How does a small protein grip a surface where aromatic rings lie among acidic and basic side chains, mostly on loops? Covering a ring is generally favorable, but every polar group covered along with it loses water and needs a new partner. That is the problem this site on Lmo0381, a protein from Bacillota, poses for a nanobody.

The target sequence is: MINELQKKIDEINYWDLLVLDIQSKYFGDEVYIYIEKDEEICWKLSFTSCYKVSYETDAKWRGDFKVRNTGPKSGYYAQDISLNRYAENEDFIECSFDASIMTMNIICKEIIVEEVSVIENSFFWKNY

The starting nanobody is: EVQLVESGGGLVQAGGSLRLSCVASGIDISRRLMAWYRQPPGNERDWVATIVSRYTYYADSVKGRFTVSRDNAKNTLYLQMNSLEPEDTATYYCWDYKADIWGQGTLVTVSS

The two are predicted to dock like this:
Amino acid sequence: MINELQKKIDEINYWDLLVLDIQSKYFGDEVYIYIEKDEEICWKLSFTSCYKVSYETDAKWRGDFKVRNTGPKSGYYAQDISLNRYAENEDFIECSFDASIMTMNIICKEIIVEEVSVIENSFFWKNY
Amino acid sequence: EVQLVESGGGLVQAGGSLRLSCVASGIDISRRLMAWYRQPPGNERDWVATIVSRYTYYADSVKGRFTVSRDNAKNTLYLQMNSLEPEDTATYYCWDYKADIWGQGTLVTVSS
Repeated sequence: MINELQKKIDEINYWDLLVLDIQSKYFGDEVYIYIEKDEEICWKLSFTSCYKVSYETDAKWRGDFKVRNTGPKSGYYAQDISLNRYAENEDFIECSFDASIMTMNIICKEIIVEEVSVIENSFFWKNY
Repeated sequence: EVQLVESGGGLVQAGGSLRLSCVASGIDISRRLMAWYRQPPGNERDWVATIVSRYTYYADSVKGRFTVSRDNAKNTLYLQMNSLEPEDTATYYCWDYKADIWGQGTLVTVSS
């Protein structure tokens, strides 16, 4: 199951693709990561039933611009997405996500990968 | 294994132009997150420019004057520096994010 899920994620060919947005919902119970495919379609990675979510931000290569003002080109690029069984409880999946400036560790019960419309989703850089 | 080698530095007068090269081996740079940094004499390294995929980012001090680009056929990263000022004097380094490696640097001196 984890090996098949990892293969599905790797088949995205996500390396060095633009991360359009990362959203934490319901006090972190759900996390969504959106990775650009083209101008109209992106990949949505949904992490549900999150047991632990942590992240670190290190913007050492980015200048003085504000992320809220960048539009979609926010400076975050997918560098690694690795899945393992959570060592303390095999019912959980541990995901390590390297988005260049931001790295995340997400421990959750379910990960869903799907294509979604860029236009139909609310990203922080869109008007509204 | 993975190596980055900068070249193209030298002495140039203010207002002049210079193009730096960073030749990579052991990796294919075509989409990778890579950056130029510079270290002025007696100072810390400062970020200059980043390229990743088709996107580029610049420090405010060089925006409009410097352009980062790459030639995938030559596996080479470039920094085109125009309208050089004495404050641009530094050793310039290229850097690869994923491998976390630096080149040895190339010295740029801009005279008044």

Every structure and every verdict on binding here comes from computation, with no experiment behind it. Residues are numbered sequentially along each chain, without an antibody numbering scheme.

The binder's Tyr55, in CDR2, rests against the target's Leu18, Lys73 and Tyr77, so what does Y55L do? Predicted affinity is lower, and the model cannot place the binder with confidence. Leucine keeps the hydrophobic character, which suggests that this alone is insufficient here. The starting sequence remains the working design.

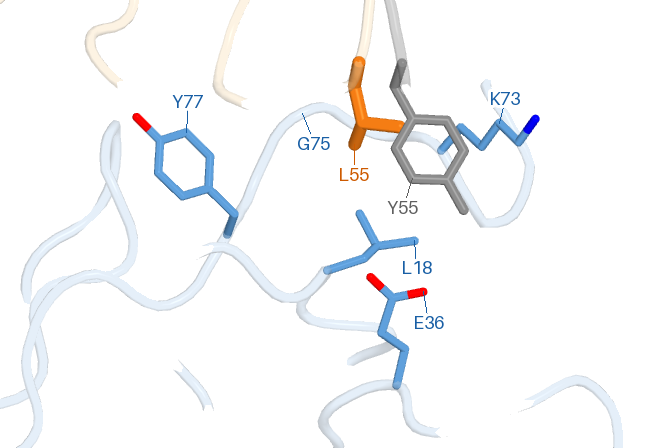
Y55L is shown near target Leu18, Lys73 and Tyr77, with the old side chain gray, the new one orange and target residues blue. Only one of the repeated predictions is pictured each time, with dashes for its possible hydrogen bonds; a bond that most other predictions lack is treated as absent in the text.

What about R31Y in CDR1, where arginine hydrogen-bonds to the backbone of target Trp15 and lies against Asp16? This design is less likely to bind, by the model, and has no reliable pose. A broad, rigid ring may fit poorly beside that loop.

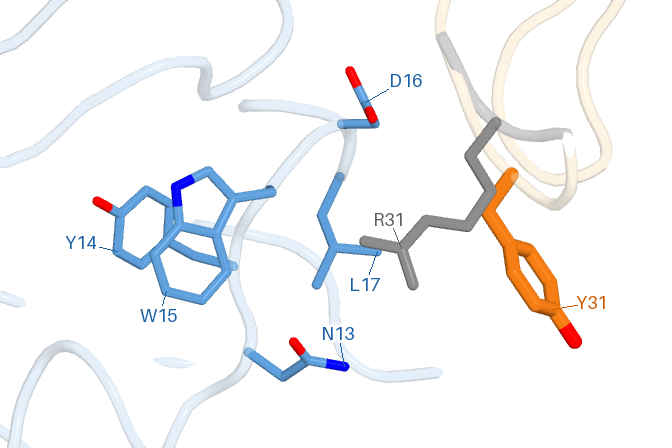
R31Y is shown beside the target loop from Asn13 to Leu17.

In CDR3, Lys98 hydrogen-bonds to the backbone of target Gln79. Does K98R, which keeps the charge, matter? It brings a large predicted gain and enters the working design. Arginine lies against target Trp15, forms a salt bridge with Asp16 and hydrogen-bonds to Gln79, while binder Tyr57 picks up contact with target Lys73. The flat guanidinium group can probably serve a ring and several polar partners at once, as lysine's compact tip cannot.

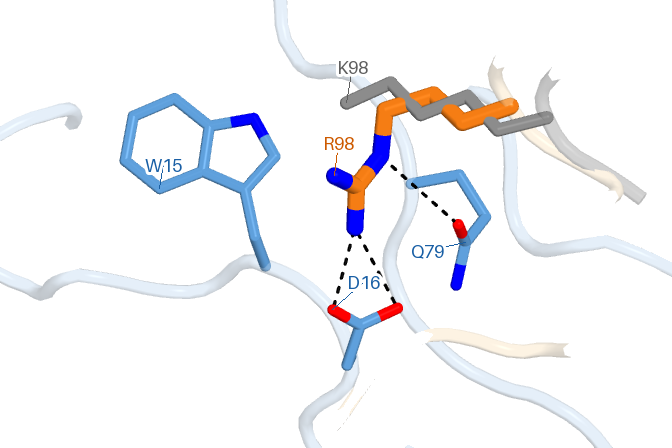
K98R is shown with target Trp15, Asp16 and Gln79.

Tyr57 in CDR2 touches target Lys73, Gly75 and Tyr77, hydrogen-bonding to the last. How does the larger ring of Y57W fare? It underperforms in silico. Tryptophan meets target Phe65 and Gly75 but gives up Lys73 and Tyr77, so the lost hydrogen bond is a plausible cost.

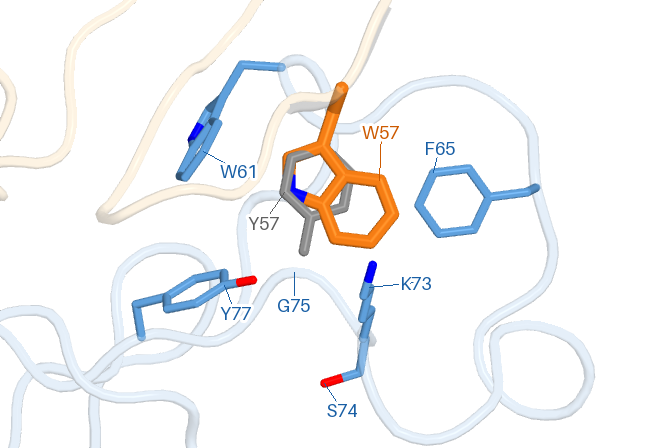
Y57W is shown among target Phe65, Lys73, Gly75 and Tyr77.

Tyr97 in CDR3 sits against target Gln79, Asp98 and Ser100, with hydrogen bonds to Asp98 and the Ser100 backbone. What follows from Y97N? A large predicted loss follows, with no trustworthy placement. Asparagine can form hydrogen bonds too, but is probably too short to reach the same partners.

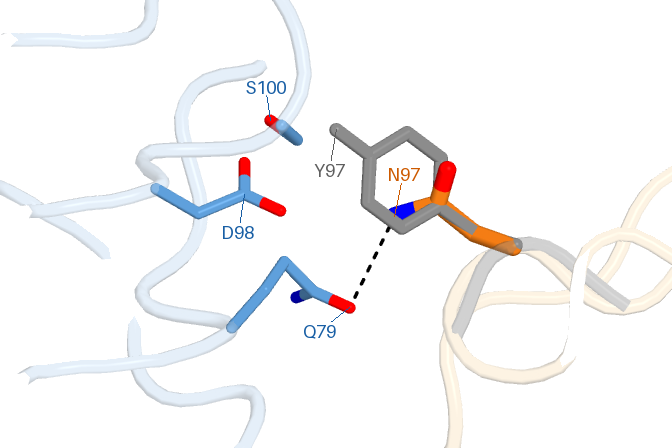
Y97N is shown with target Gln79, Asp98 and Ser100.

In CDR1, Arg32 only grazes target Asp16, while Leu33 bonds to that aspartate through its backbone and leans on target Trp61. What happens with R32Y and L33P together? The design is far less likely to bind, by the model, which finds no convincing pose. Proline lacks a backbone amide hydrogen and might distort the loop, but the pair cannot tell us which substitution is responsible.

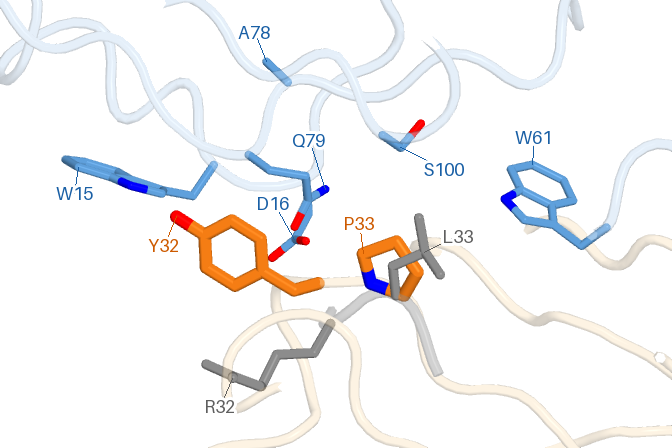
R32Y and L33P are laid onto the earlier design's pose, near target Asp16 and Trp61.

Binder Tyr55 now hydrogen-bonds to target Glu36 and touches Lys73 and Tyr77. What does an acid, Y55D, do here? Predicted affinity is higher, and the substitution is carried forward. Aspartate still touches both Lys73 and Tyr77, adding a salt bridge to the first and a hydrogen bond to the second. Set beside the leucine result, this suggests the ring is dispensable when polar pairing replaces it.

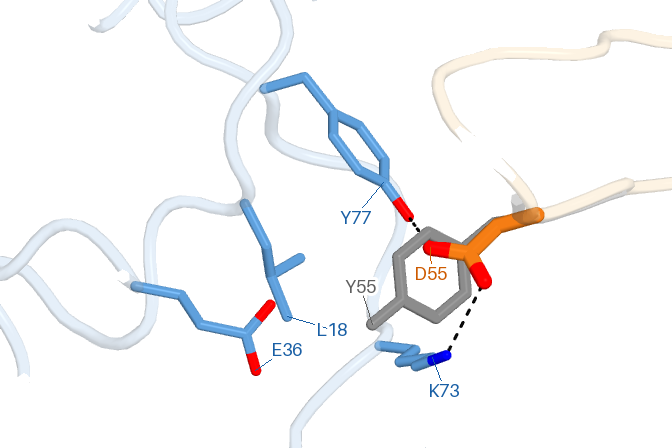
Y55D is shown with target Glu36, Lys73 and Tyr77.

Also in CDR2, Thr50 touches target Trp61 and Ser53 just brushes target Asp16. How do T50D and S53N fare together? The pair outperforms in silico and joins the working design. Binder Asp50 forms a salt bridge with target Arg62, and Asn53 hydrogen-bonds to the target's Asp16 backbone. Elsewhere, binder Arg31, Tyr37 and Tyr57 gain contacts with target Asn13, Trp61 and Arg62 respectively, while framework Trp47 lets go of target Trp61 and Gly63. Better polar matching probably helps, though this design cannot divide the credit.

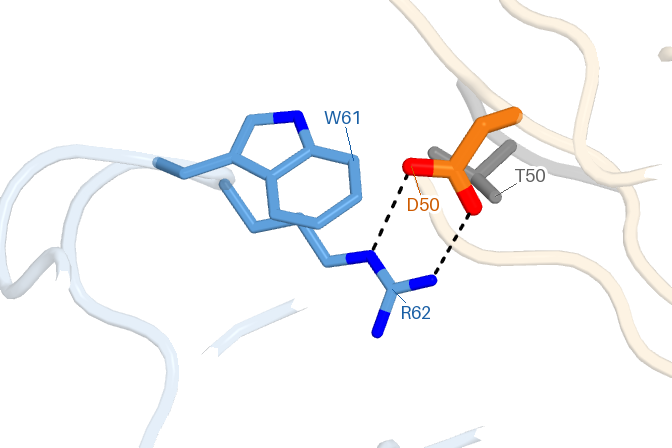
T50D is shown beside target Trp61 and Arg62.

Binder Arg31 now bonds to the target backbone at Asn13 and Trp15, and Asn53 does so at Asp16. What if both become hydrophobic, through R31L and N53V? Predicted affinity is much lower, and the pose becomes uncertain. Neither new side chain can form hydrogen bonds, which may leave the target loop without partners.

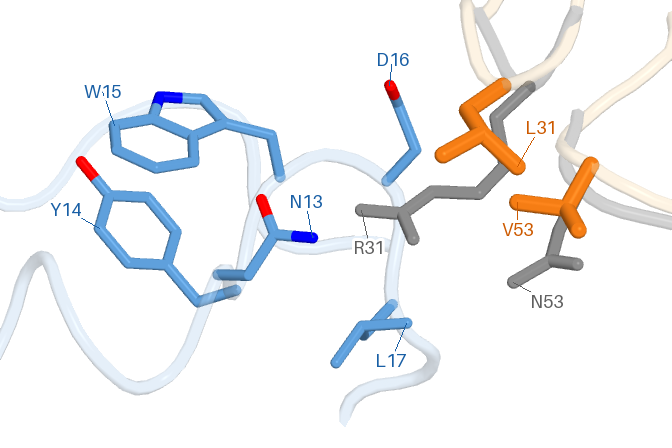
R31L and N53V are laid onto the earlier design's pose, beside target Asn13, Trp15 and Asp16.

Binder Asp50 pairs with target Arg62. What comes of D50N, similar in shape but neutral? The result is a predicted loss. Asparagine touches target Trp61 instead of forming the salt bridge, and binder Tyr37 and Trp95 lose Trp61 as Trp47 regains it. With shape nearly constant, the charge itself appears to matter.

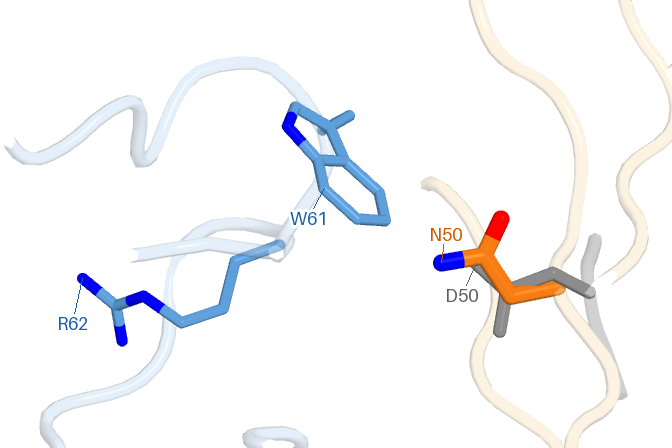
D50N is shown with target Trp61 and Arg62.

Binder Arg98 engages target Trp15, Asp16 and Gln79. With CDR2 remodelled, what does the reversal R98K do? It underperforms in silico. Lysine makes only glancing contact with Trp15 and Gln79, and the salt bridge disappears. Positive charge alone seems unable to stand in for guanidinium.

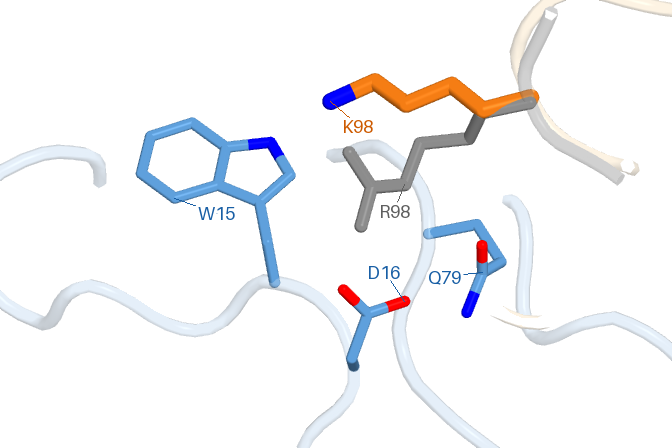
R98K is shown near target Trp15, Asp16 and Gln79.

What about L33P with D50M, where leucine rests on target Trp61 and aspartate pairs with target Arg62? The model rates this design far less likely to bind and cannot settle on a pose. Methionine removes a charge that seems useful and proline constrains the backbone, so either or both could be at fault.

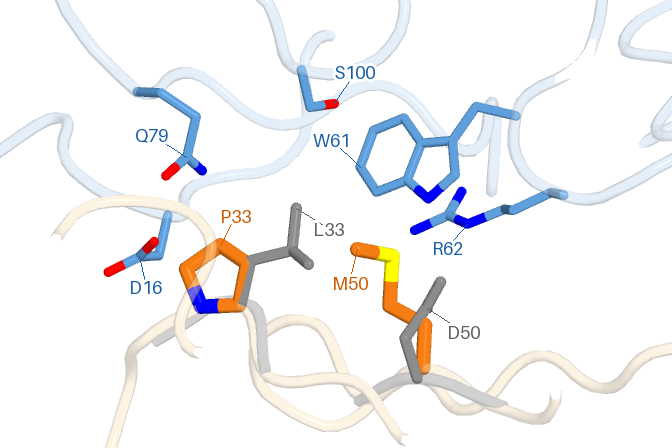
L33P and D50M are laid onto the earlier design's pose, near target Asp16, Trp61 and Arg62.

Binder Tyr57 now spans target Arg62, Phe65, Gly75 and Tyr77, while Arg98 holds target Trp15, Asp16 and Gln79. Where do Y57L and R98F lead? They lead to a large predicted loss, with no dependable pose. Both remove hydrogen-bonding groups, and hydrophobic bulk presumably fails to compensate, though their separate costs are unknown.

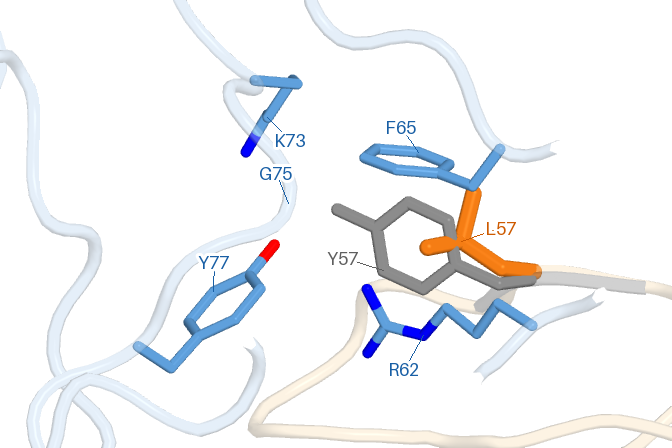
Y57L is laid onto the earlier design's pose, among target Arg62, Phe65, Gly75 and Tyr77.

Binder Arg31 reaches the backbone of target Asn13 and Trp15 and lies along Asp16. What does shortening it with R31T do? Predicted affinity is about the same, and the working design keeps arginine. Threonine touches and hydrogen-bonds to Asp16, while the hydrogen bond to target Trp61 passes from binder Tyr37 to Asp50. A small polar residue can apparently trade one attachment to this loop for another.

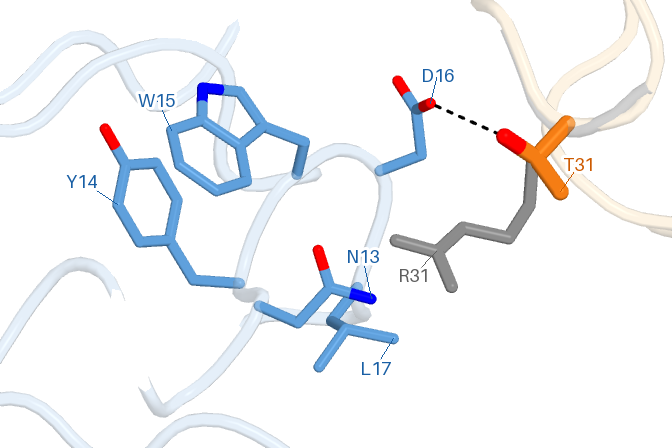
R31T is shown beside target Asn13, Trp15 and Asp16.

Binder Arg32 scarcely meets target Asp16. Does reversing its charge with R32D make a difference? Predicted affinity is far lower, and no pose is assigned with confidence. Repulsion from Asp16 could contribute, as could the loss of some role arginine plays within the binder.

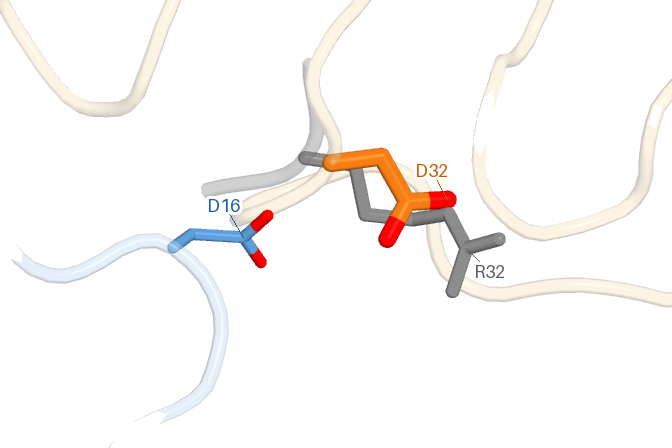
R32D is laid onto the earlier design's pose, next to target Asp16.

And what of R32Y alone, an uncharged replacement at the same marginal contact with target Asp16? It underperforms heavily in silico. Tyrosine also grazes Asp16, and binder Arg98 loses its packing against target Gln79. These small shifts do not explain so large a drop; arginine may support the loop's shape or attract the target at longer range.

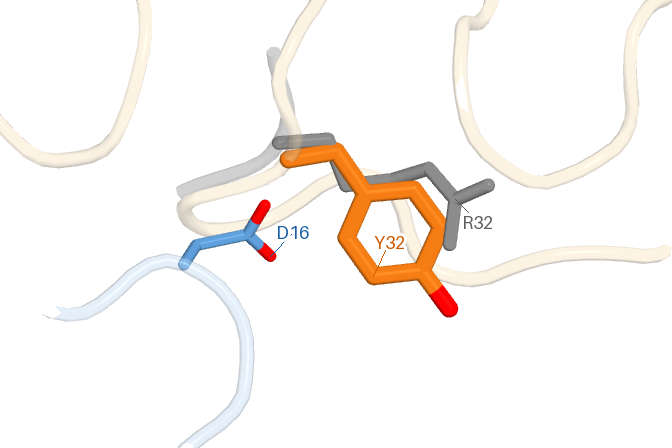
R32Y is shown with target Asp16.

Val52 in CDR2 nestles against target Asp16 and Tyr77. What does one extra carbon, V52I, change? It causes a large predicted loss. Isoleucine keeps both neighbors, but binder Asp55 no longer packs against Tyr77, and binder Tyr37 and Trp95 lose target Trp61. The added bulk may wedge a snug interface apart.

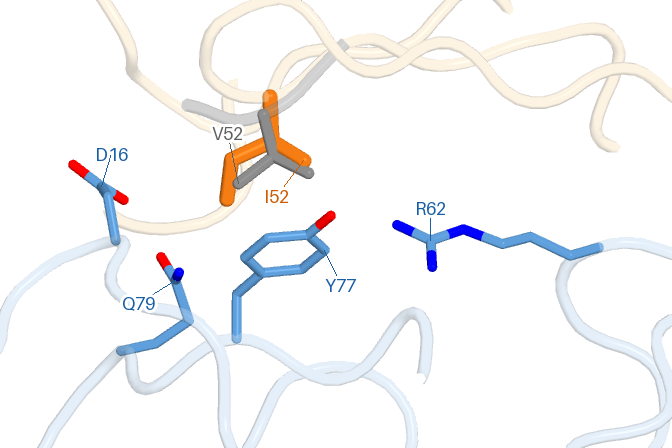
V52I is shown among target Asp16, Arg62, Tyr77 and Gln79.

How does R31L combine with Y97N, when arginine bonds to the target's Asn13 and Trp15 backbone and tyrosine contacts target Trp61, Gln79, Asp98 and Ser100? This design is much less likely to bind, by the model. Leucine merely brushes target Asp16, and asparagine bonds only to Gln79, which binder Arg98 releases. Y97N is costly alone in an earlier design, so it may account for much of this.

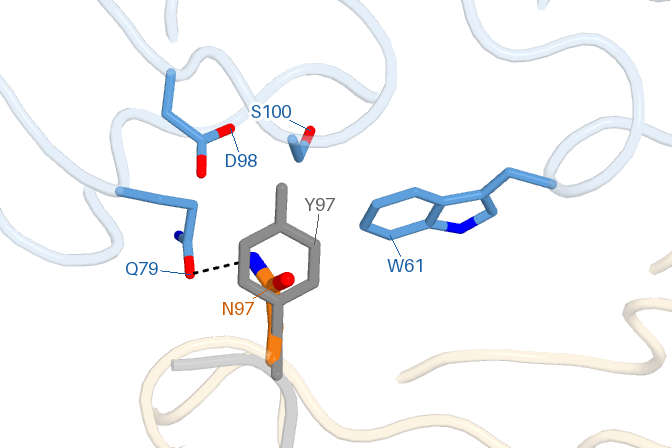
Y97N is shown with target Trp61, Gln79, Asp98 and Ser100.

Binder Tyr57 hydrogen-bonds to target Tyr77 and also touches Arg62, Phe65 and Gly75. How does a flexible cation, Y57K, fare? Predicted affinity is much lower. Lysine retains only Phe65, and binder Tyr37 loses its bond to target Trp61. Lysine probably cannot fill the ring's space, and its charge may be unwelcome near Arg62 and Lys73 of the target.

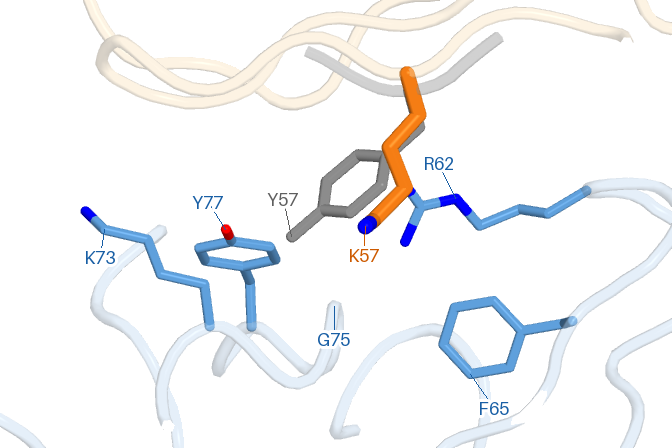
Y57K is shown among target Arg62, Phe65, Lys73 and Tyr77.

The best design overall carries T50D, S53N, Y55D and K98R: EVQLVESGGGLVQAGGSLRLSCVASGIDISRRLMAWYRQPPGNERDWVADIVNRDTYYADSVKGRFTVSRDNAKNTLYLQMNSLEPEDTATYYCWDYRADIWGQGTLVTVSS

It is far more likely to bind than the starting nanobody, by the model, although confidence in its predicted interface is only moderate.

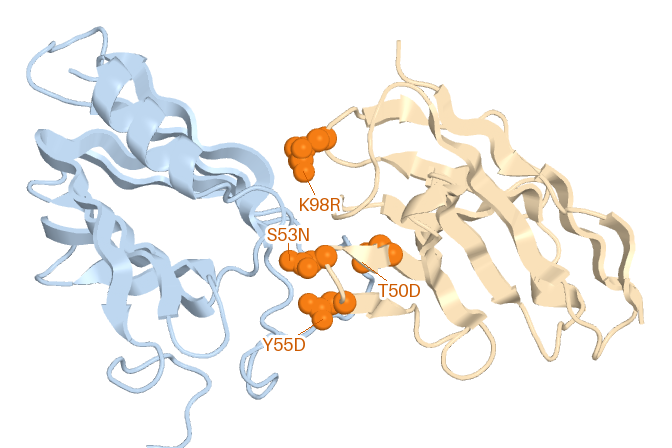
The whole final complex is shown with the target pale blue, the binder pale orange and the side chains that differ from the start as orange spheres.

What, then, does this target want from a binder? In CDR3, the predictions favor arginine at 98, to engage target Trp15, Asp16 and Gln79 together, and tyrosine at 97, to reach target Asp98 and Ser100. In CDR2, they favor aspartates at 50 and 55, facing target Arg62 and Lys73, with tyrosine at 57 and a compact valine at 52 against target Tyr77. Binder Asn53 adds a hydrogen bond to the target backbone, though its own worth is never isolated. Binder Leu33, Tyr37 and Trp95 surround target Trp61. In CDR1, position 31 accepts arginine or threonine, while 32 is best left as arginine despite its slight contact.

The predictions argue against trading hydrogen-bonding side chains for purely hydrophobic ones, enlarging 52 or 57, and removing the ring at 57 or 97. Proline at 33 is also suspect, although it appears only alongside other substitutions.